# Substitutions in a nanobody against a bacterial HIT family protein

Target, a bacterial HIT family protein: MADRPCDLCVMARYTQWYAEFHHPFRFTILDCDSCDVPIAVLGEHRVNVTPEEVAYMEKALSLVAEQKYAGKFPKWMFDHQMRQIPDHYHFHVRPLLW

Starting nanobody (VHH): QVQLQESGGGLVQPGGSLRLSCAASGRISSNYQGSWFRQAPGKEREFVATAFLGGRITFYADSVQGRFTVSRDNAKNTVYLQMNSLKPEDTAVYYCAITLFLSGGRTERYWGQGTQVTVSS

Structure prediction before any mutation:
């Protein structure tokens, strides 16, 4: 009956990190080596987030998307669907084709 | 180990400008996050600005957006904070922080000793 940390807690230790934020709340921006898609991961294991927290993380993650996707793709989007780890808030920024 | 030396603080009139520097000595990789924090008397330390991805990405607290600019000189391992349109509420001790991203998901953060910025008429 596991007290195991979730995969995002553990994976954060093995993934190269772009940035770590501590204010106004903790979150990280990671380079997903296997999928080449930047993600924002909440620094706490929870899913309840405010719209203000989401907007703050989106602001930071959009700068990474701009650096990575500008000139290669016409647009990108935030993908807030939590598929495999629904109990630890995270989201991706994915490129869009025309 | 990494040691940080801040400089550039001082007394300035409202509307004035200052440029803070934070020189890192010791071994650091080019993949570090440079950050500025500040602390006014009786208040908690607060985030001001950060630069990461070699300095190509910058991010600011709302209170300083548009007035402050963080940058890096990667050849000198120095992080800067250009502060324009200074206000009395910007008065604080400013701290530089360098975050190293190590293998195994570990991070190490180093702090300078701080430099005083006073904005007063």
């Amino acid at each position: 009956m596991a007290d195991r940390p979730c995969d995002l807690c553990v994976m954060a230790r093995y993934t190269q990190w772009y940035a770590e934020f501590h204010h106004p709340f903790r979150f990280t921006i990671l380079d997903c080596d296997s999928c080449d898609v930047p993600i924002a991961v909440l620094g706490e294991h929870r899913v309840n987030v405010t719209p203000e927290e989401v907007a703050y993380m989106e602001k930071a993650l959009s700068l990474v998307a701009e650096q990575k996707y500008a000139g290669k793709f016409p647009k990108w989007m935030f993908d807030h669907q939590m598929r495999q780890i629904p109990d630890h808030y995270h989201f991706h920024v994915r490129p869009l084709l025309w | 180990q990494v040691q940080l030396q801040e400089s550039g603080g001082g007394l300035v009139q409202p509307g004035g400008s200052l440029r803070l520097s934070c020189a890192a000595s010791g071994r650091i990789s080019s993949n570090y996050q440079g950050s500025w924090f500040r602390q006014a008397p009786g208040k908690e330390r607060e985030f001001v600005a950060t630069a990461f991805l070699g300095g190509r990405i910058t991010f600011y607290a709302d209170s300083v957006q548009g007035r402050f600019t963080v940058s890096r000189d990667n050849a000198k391992n120095t992080v800067y904070l250009q502060m324009n349109s200074l206000k009395p509420e910007d008065t604080a001790v400013y701290y530089c922080a360098i975050t190293l991203f190590l293998s195994g998901g570990r991070t190490e953060r180093y702090w300078g000793q701080g430099t005083q910025v006073t904005v007063s008429s």

The site spans a target stretch from Trp17 to His23 and a helical face from Tyr56 to Gln67. The nanobody's CDR2 loop meets both, while CDR1 and CDR3 lie along the first. Target residues are always marked as such, and all others are the nanobody's. Numbering is sequential along each chain, not by an antibody scheme.

All structures and binding changes here are computed predictions, not measurements. Each candidate is built from and compared with the running best, initially the starting nanobody.

1. What does Ile57→Lys do? Predicted affinity is much lower. Ile57 rests against target Leu63, Val64 and Gln67, whereas the lysine candidate has no reliable placement. A charged side chain probably suits this largely nonpolar helix surface poorly.

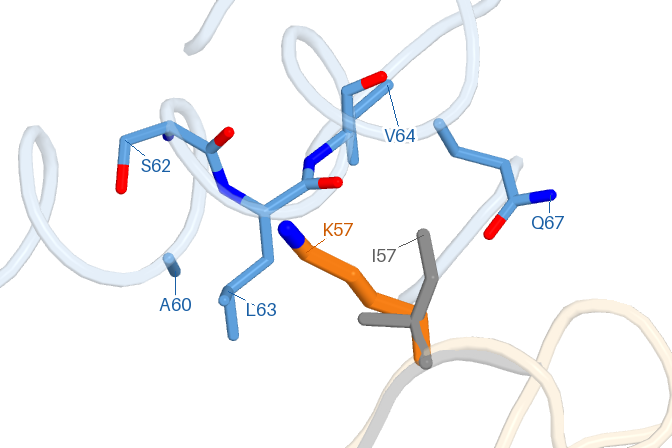
Ile57→Lys overlaid on the earlier pose near target Leu63, Val64 and Gln67, with the old side chain gray, the new one orange and target residues blue. Dashes in these pictures mark polar contacts in a single prediction; the description keeps to bonds found in a majority of the models.

2. How does Ile57→Pro fare? It is predicted to be very harmful, and the binding arrangement becomes uncertain. Proline is uncharged, but it restricts the backbone and may not reach the helix as isoleucine does.

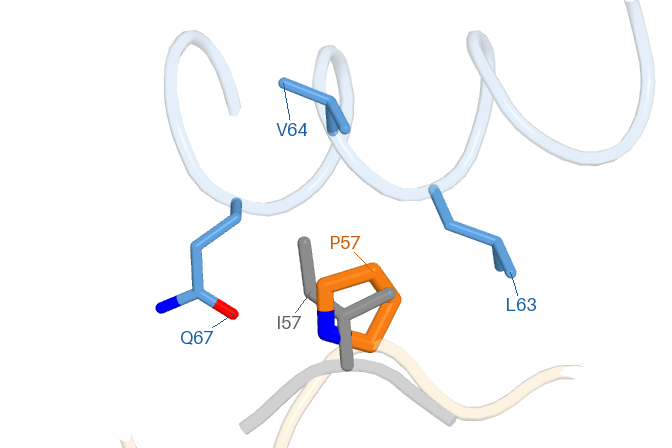
Ile57→Pro overlaid on the earlier pose near target Leu63, Val64 and Gln67.

3. What follows from Phe52→Ala + Gly105→Ala? Predicted binding is sharply reduced, with no dependable docking. Phe52 bridges target Tyr18, Ala19, Phe21 and Val64, while Gly105 only grazes target Tyr14 and Trp17. Losing the ring is the likelier cause, though the pair leaves that unproven.

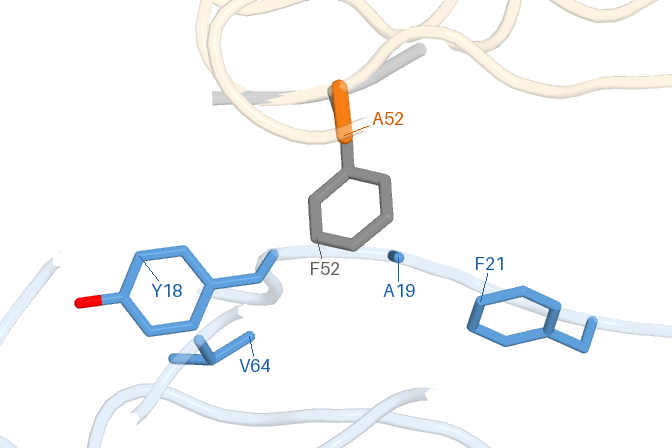
Phe52→Ala overlaid on the earlier pose near target Tyr18, Ala19, Phe21 and Val64.

4. What about Leu53→Glu + Arg109→Asp? Predicted affinity is far lower, and the new contacts cannot be assigned. Leu53 lies against target Tyr18 and Gln67, and Arg109 against target His22. Either new negative charge could be responsible, the aspartate perhaps by repelling target Glu20.

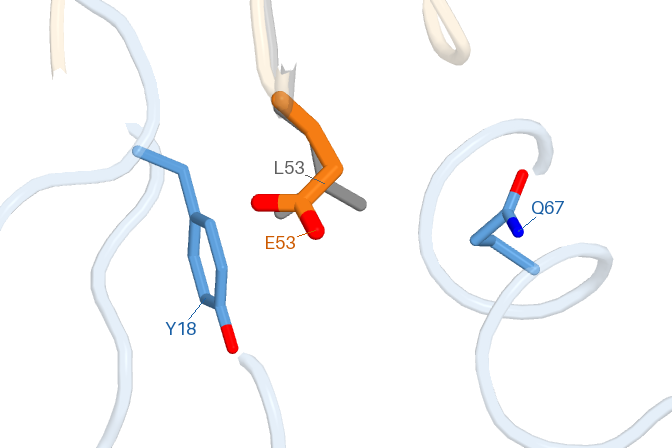
Leu53→Glu overlaid on the earlier pose near target Tyr18 and Gln67.

5. What is the effect of Phe59→Asp? It is predicted to be severely harmful, leaving the nanobody's position unclear. Phe59 nestles among target Phe21, Tyr56, Lys59, Ala60 and Leu63. Even with a lysine nearby, a small carboxylate apparently cannot replace that broad nonpolar contact.

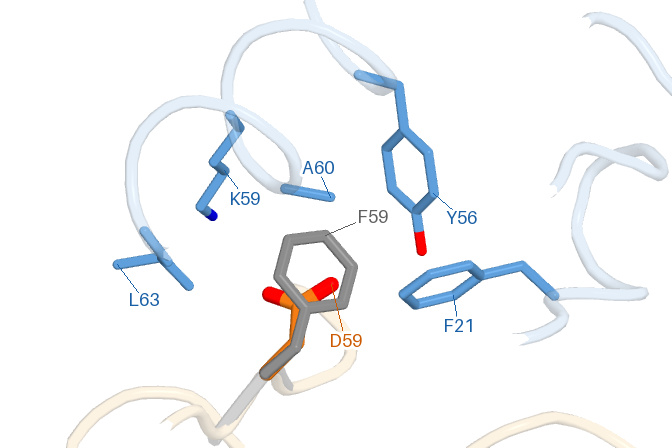
Phe59→Asp overlaid on the earlier pose near target Phe21, Tyr56, Lys59, Ala60 and Leu63.

6. How does Leu53→Gly + Arg109→Asp compare? Predicted binding is greatly reduced, and no trustworthy complex emerges. Glycine offers target Tyr18 and Gln67 no side chain. Since candidate 4 also carries Asp109, the two positions' effects remain entangled.

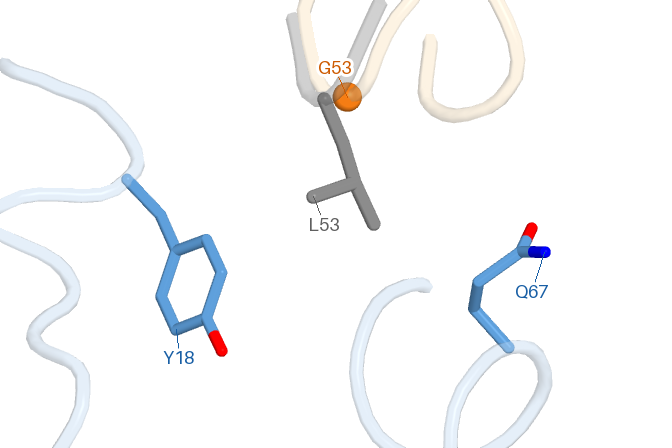
Leu53→Gly overlaid on the earlier pose near target Tyr18 and Gln67.

7. What does Arg109→His do? Predicted affinity is higher, and this becomes the running best. Arginine leans on target His22; histidine instead hydrogen-bonds to target Glu20, while Thr107 loses its own bond to that glutamate. The shorter side chain may be well placed to serve the carboxylate.

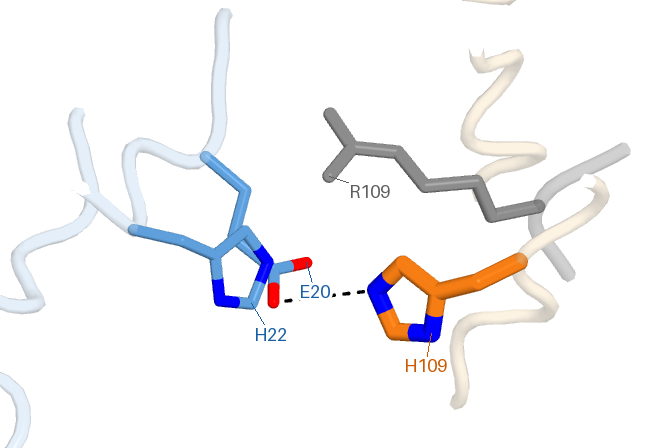
Arg109→His beside target Glu20 and His22.

8. What comes of Asn31→Arg + Thr99→Ile? Predicted binding is essentially unchanged, so neither is kept. Asn31 and Thr99 only brush target Trp17 and Glu20, respectively. Arg31 hydrogen-bonds to that tryptophan's backbone and Ile99 presses against the glutamate, but closer contact brings no clear gain.

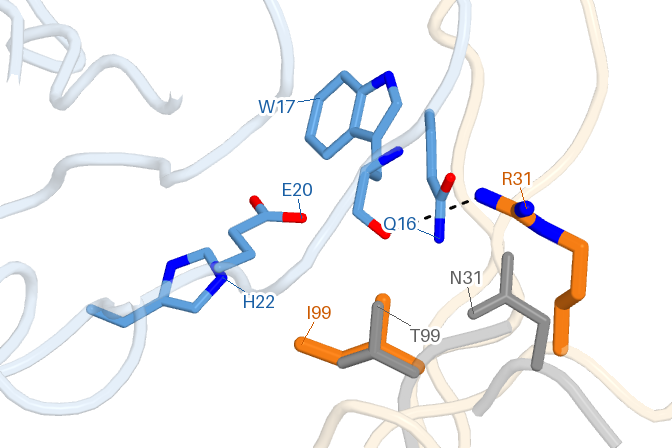
Asn31→Arg + Thr99→Ile near target Gln16, Trp17, Glu20 and His22.

9. How does Asn31→Arg + Phe101→Pro fare? Predicted binding is greatly improved, and both join His109 in the running best. Arg31, like asparagine, hardly meets target Trp17. Phe101 spans target Trp17 through Glu20, whereas proline contacts only Trp17. Gln33 and Thr99 now reach that tryptophan too, and Thr107 regains its hydrogen bond to target Glu20. Proline may reshape CDR3 and make room for its neighbors, but its contribution is not isolated.

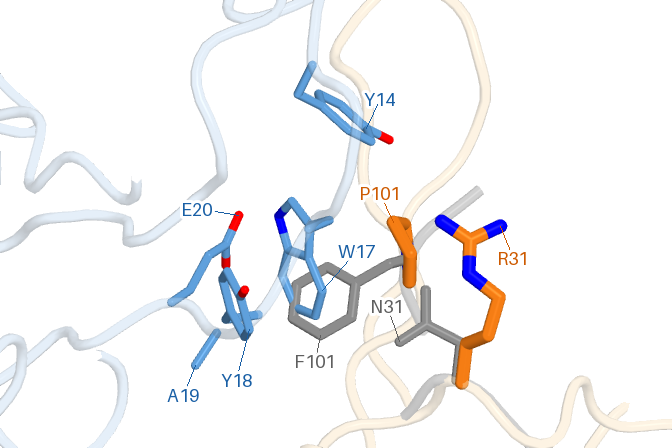
Asn31→Arg + Phe101→Pro near target Tyr14, Trp17, Tyr18, Ala19 and Glu20.

10. What happens with Ile57→Tyr + Thr58→Asp? The pair is predicted to be very harmful and yields no credible placement. Ile57 fits against the target helix, while Thr58 just skims target Leu63. The bulky ring, the added charge or both may disturb that fit.

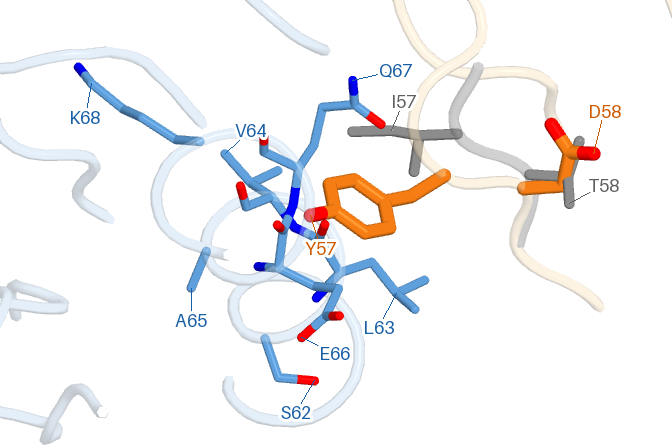
Ile57→Tyr + Thr58→Asp overlaid on the earlier pose near target Leu63, Val64 and Gln67.

11. What about Ile57→Leu + Leu102→Phe? Predicted affinity is lower. Leu57 retains target Val64 and Gln67 but loses target Leu63; Phe52 also parts from target Val64, and Arg56 from target Gln67. Position 102 remains marginal to target Tyr14. This suggests that shape matters at 57, although the substitutions are not separated.

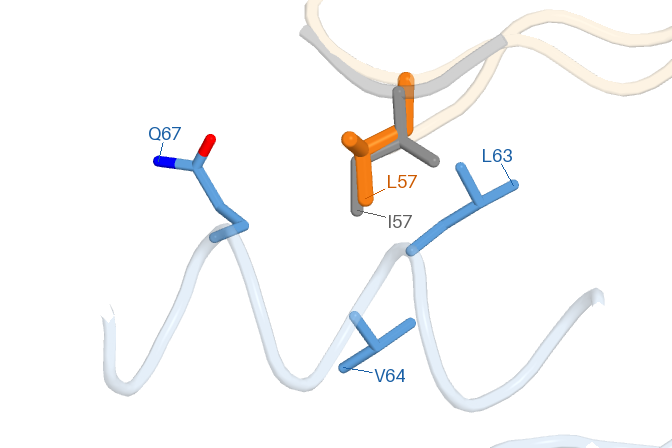
Ile57→Leu beside target Leu63, Val64 and Gln67.

12. What does Phe59→Trp + Pro101→His do? Predicted binding is reduced. Trp59 keeps phenylalanine's partners and hydrogen-bonds to target Tyr56. His101 keeps target Trp17 and bonds to target Tyr14, and Arg56 bonds to target Gln67. However, the Asp62 salt bridge to target Lys59 and the Thr107 bond to target Glu20 disappear, possibly outweighing the gains.

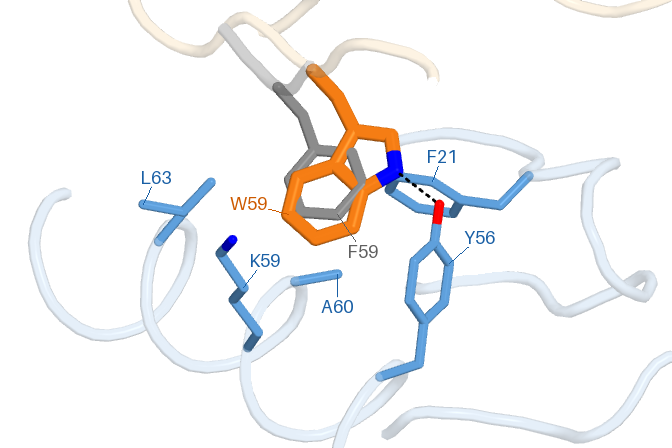
Phe59→Trp among target Phe21, Tyr56, Lys59, Ala60 and Leu63.

13. How does Leu53→Gly fare alone? Predicted affinity is lower. Leucine's contacts with target Tyr18 and Gln67 vanish, and glycine finds no lasting partner. A nonpolar side chain seems useful for covering the tyrosine ring.

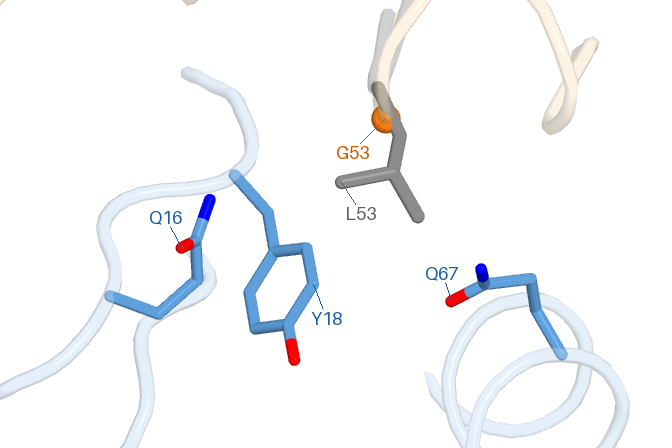
Leu53→Gly near target Gln16, Tyr18 and Gln67.

14. What follows from Leu102→Ile + Gly104→Leu? The pair is predicted to be harmful. Ile102 loses leucine's faint contact with target Tyr14. Leu104, like glycine, skims target Val10 and Ala12, and now Met11 as well. Such small contact changes do not explain the result.

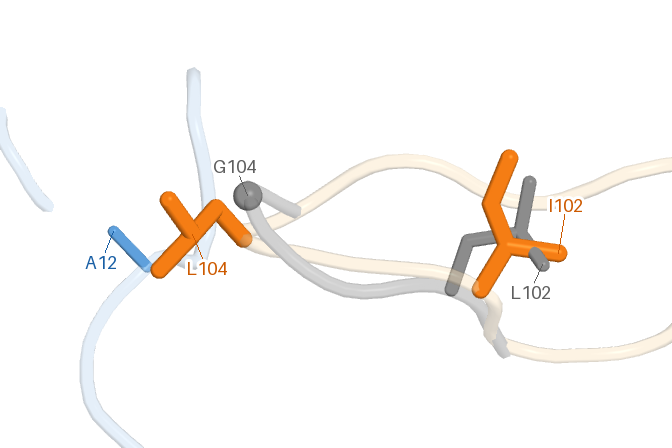
Leu102→Ile + Gly104→Leu near target Ala12.

15. What is the effect of Arg56→Gln + His109→Arg? Together they are predicted to be harmless but no clear improvement, so the running best stands. Gln56 keeps arginine's contact with target Gln67 and adds a hydrogen bond. Position 109 switches its bond from target Glu20 to His22, while Thr99 settles against that glutamate. Gains and losses may cancel, or histidine may matter less in this background.

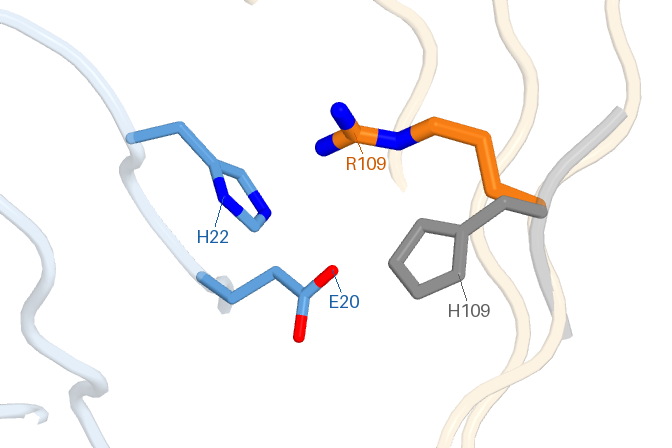
His109→Arg beside target Glu20 and His22.

16. What comes of Thr107→Asn + His109→Met? Predicted binding is reduced. Asn107 still hydrogen-bonds to target Glu20 but lacks threonine's snug contact with that residue and target Trp17. Met109 rests on target His22 and cannot supply histidine's bond to the glutamate. Either loss could contribute.

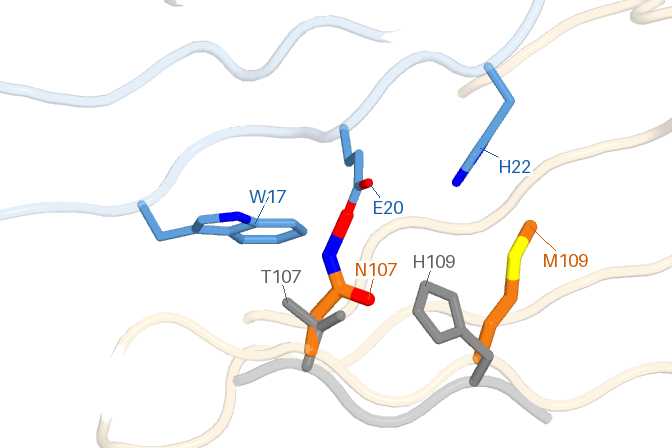
Thr107→Asn + His109→Met near target Trp17, Glu20 and His22.

17. How does Leu53→Ala + Pro101→Phe compare? Predicted affinity is much lower. Ala53 still touches target Tyr18, adding a hydrogen bond between their backbones, but loses target Gln67. Phe101 extends beyond target Trp17 to Ala19 and Glu20, and Arg31 bonds to the tryptophan's backbone. Meanwhile Gln33, Phe47 and Arg56 pull away from target Trp17, His23 and Gln67, respectively. The result fits a preference for Leu53 and Pro101 without apportioning the loss.

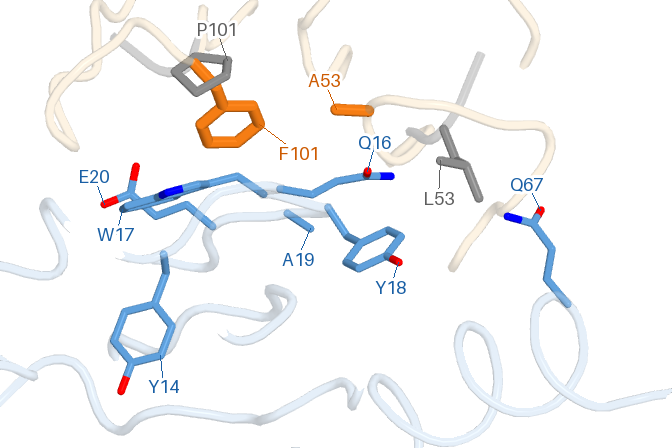
Leu53→Ala + Pro101→Phe near target Trp17, Tyr18, Ala19, Glu20 and Gln67.

18. What does Ile57→Tyr do alone? Predicted binding is sharply reduced. Tyrosine touches target Leu63 and Gln67 but misses Val64. Phe52 loses target Tyr18 and Val64, and Arg56 loses target Gln67, despite a new hydrogen bond from Thr99 to target Glu20. The larger ring probably displaces its CDR2 neighbors, and it does harm without candidate 10's Asp58.

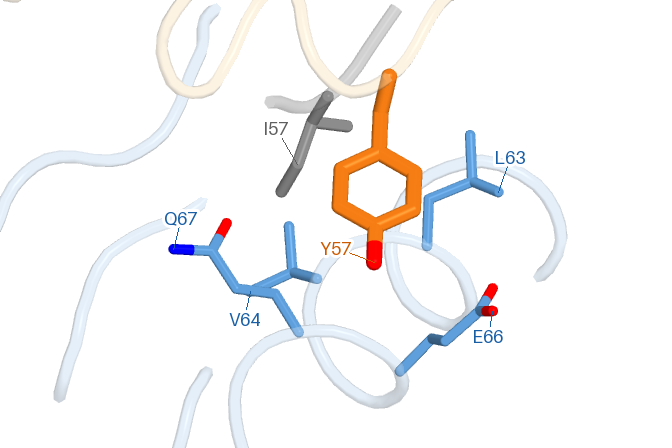
Ile57→Tyr beside target Leu63, Val64, Glu66 and Gln67.

The overall best is candidate 9, carrying Asn31→Arg + Phe101→Pro + Arg109→His. Its predicted affinity is much higher than the starting nanobody's, and its interface is modelled with confidence.

Final nanobody: QVQLQESGGGLVQPGGSLRLSCAASGRISSRYQGSWFRQAPGKEREFVATAFLGGRITFYADSVQGRFTVSRDNAKNTVYLQMNSLKPEDTAVYYCAITLPLSGGRTEHYWGQGTQVTVSS

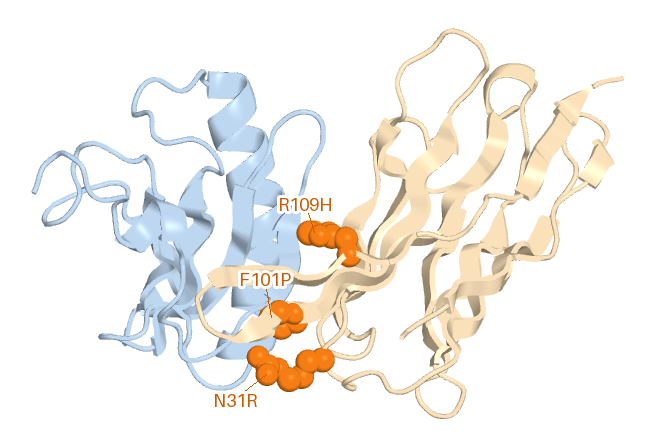
The whole final complex, with the target pale blue, the nanobody pale orange and side chains that differ from the start as orange spheres.

What does this target want from a binder? The predictions favor a closely fitted nonpolar CDR2: aromatic Phe52 and Phe59 around target Phe21, Leu53 against target Tyr18, and compact, branched Ile57 against target Leu63 and Val64. They disfavor charge at 57 or 59, proline or a bulky ring at 57, and removal of the side chain at 53.

In CDR3, they favor compact Pro101 at target Trp17, in a design that also carries Arg31, and the hydrogen-bond donors Thr107 and His109 at target Glu20. Arginine at 109 is tolerated alongside Gln56, while both candidates with aspartate there fare poorly. Gln33 bonding to the target Glu20 backbone, Asp62 pairing with target Lys59, and Phe37, Arg45 and Phe47 meeting target His23 complete the modelled interface, though none is tested by substitution. Throughout, the predictions favor preserving the fit of neighboring residues over adding a hydrogen bond at their expense.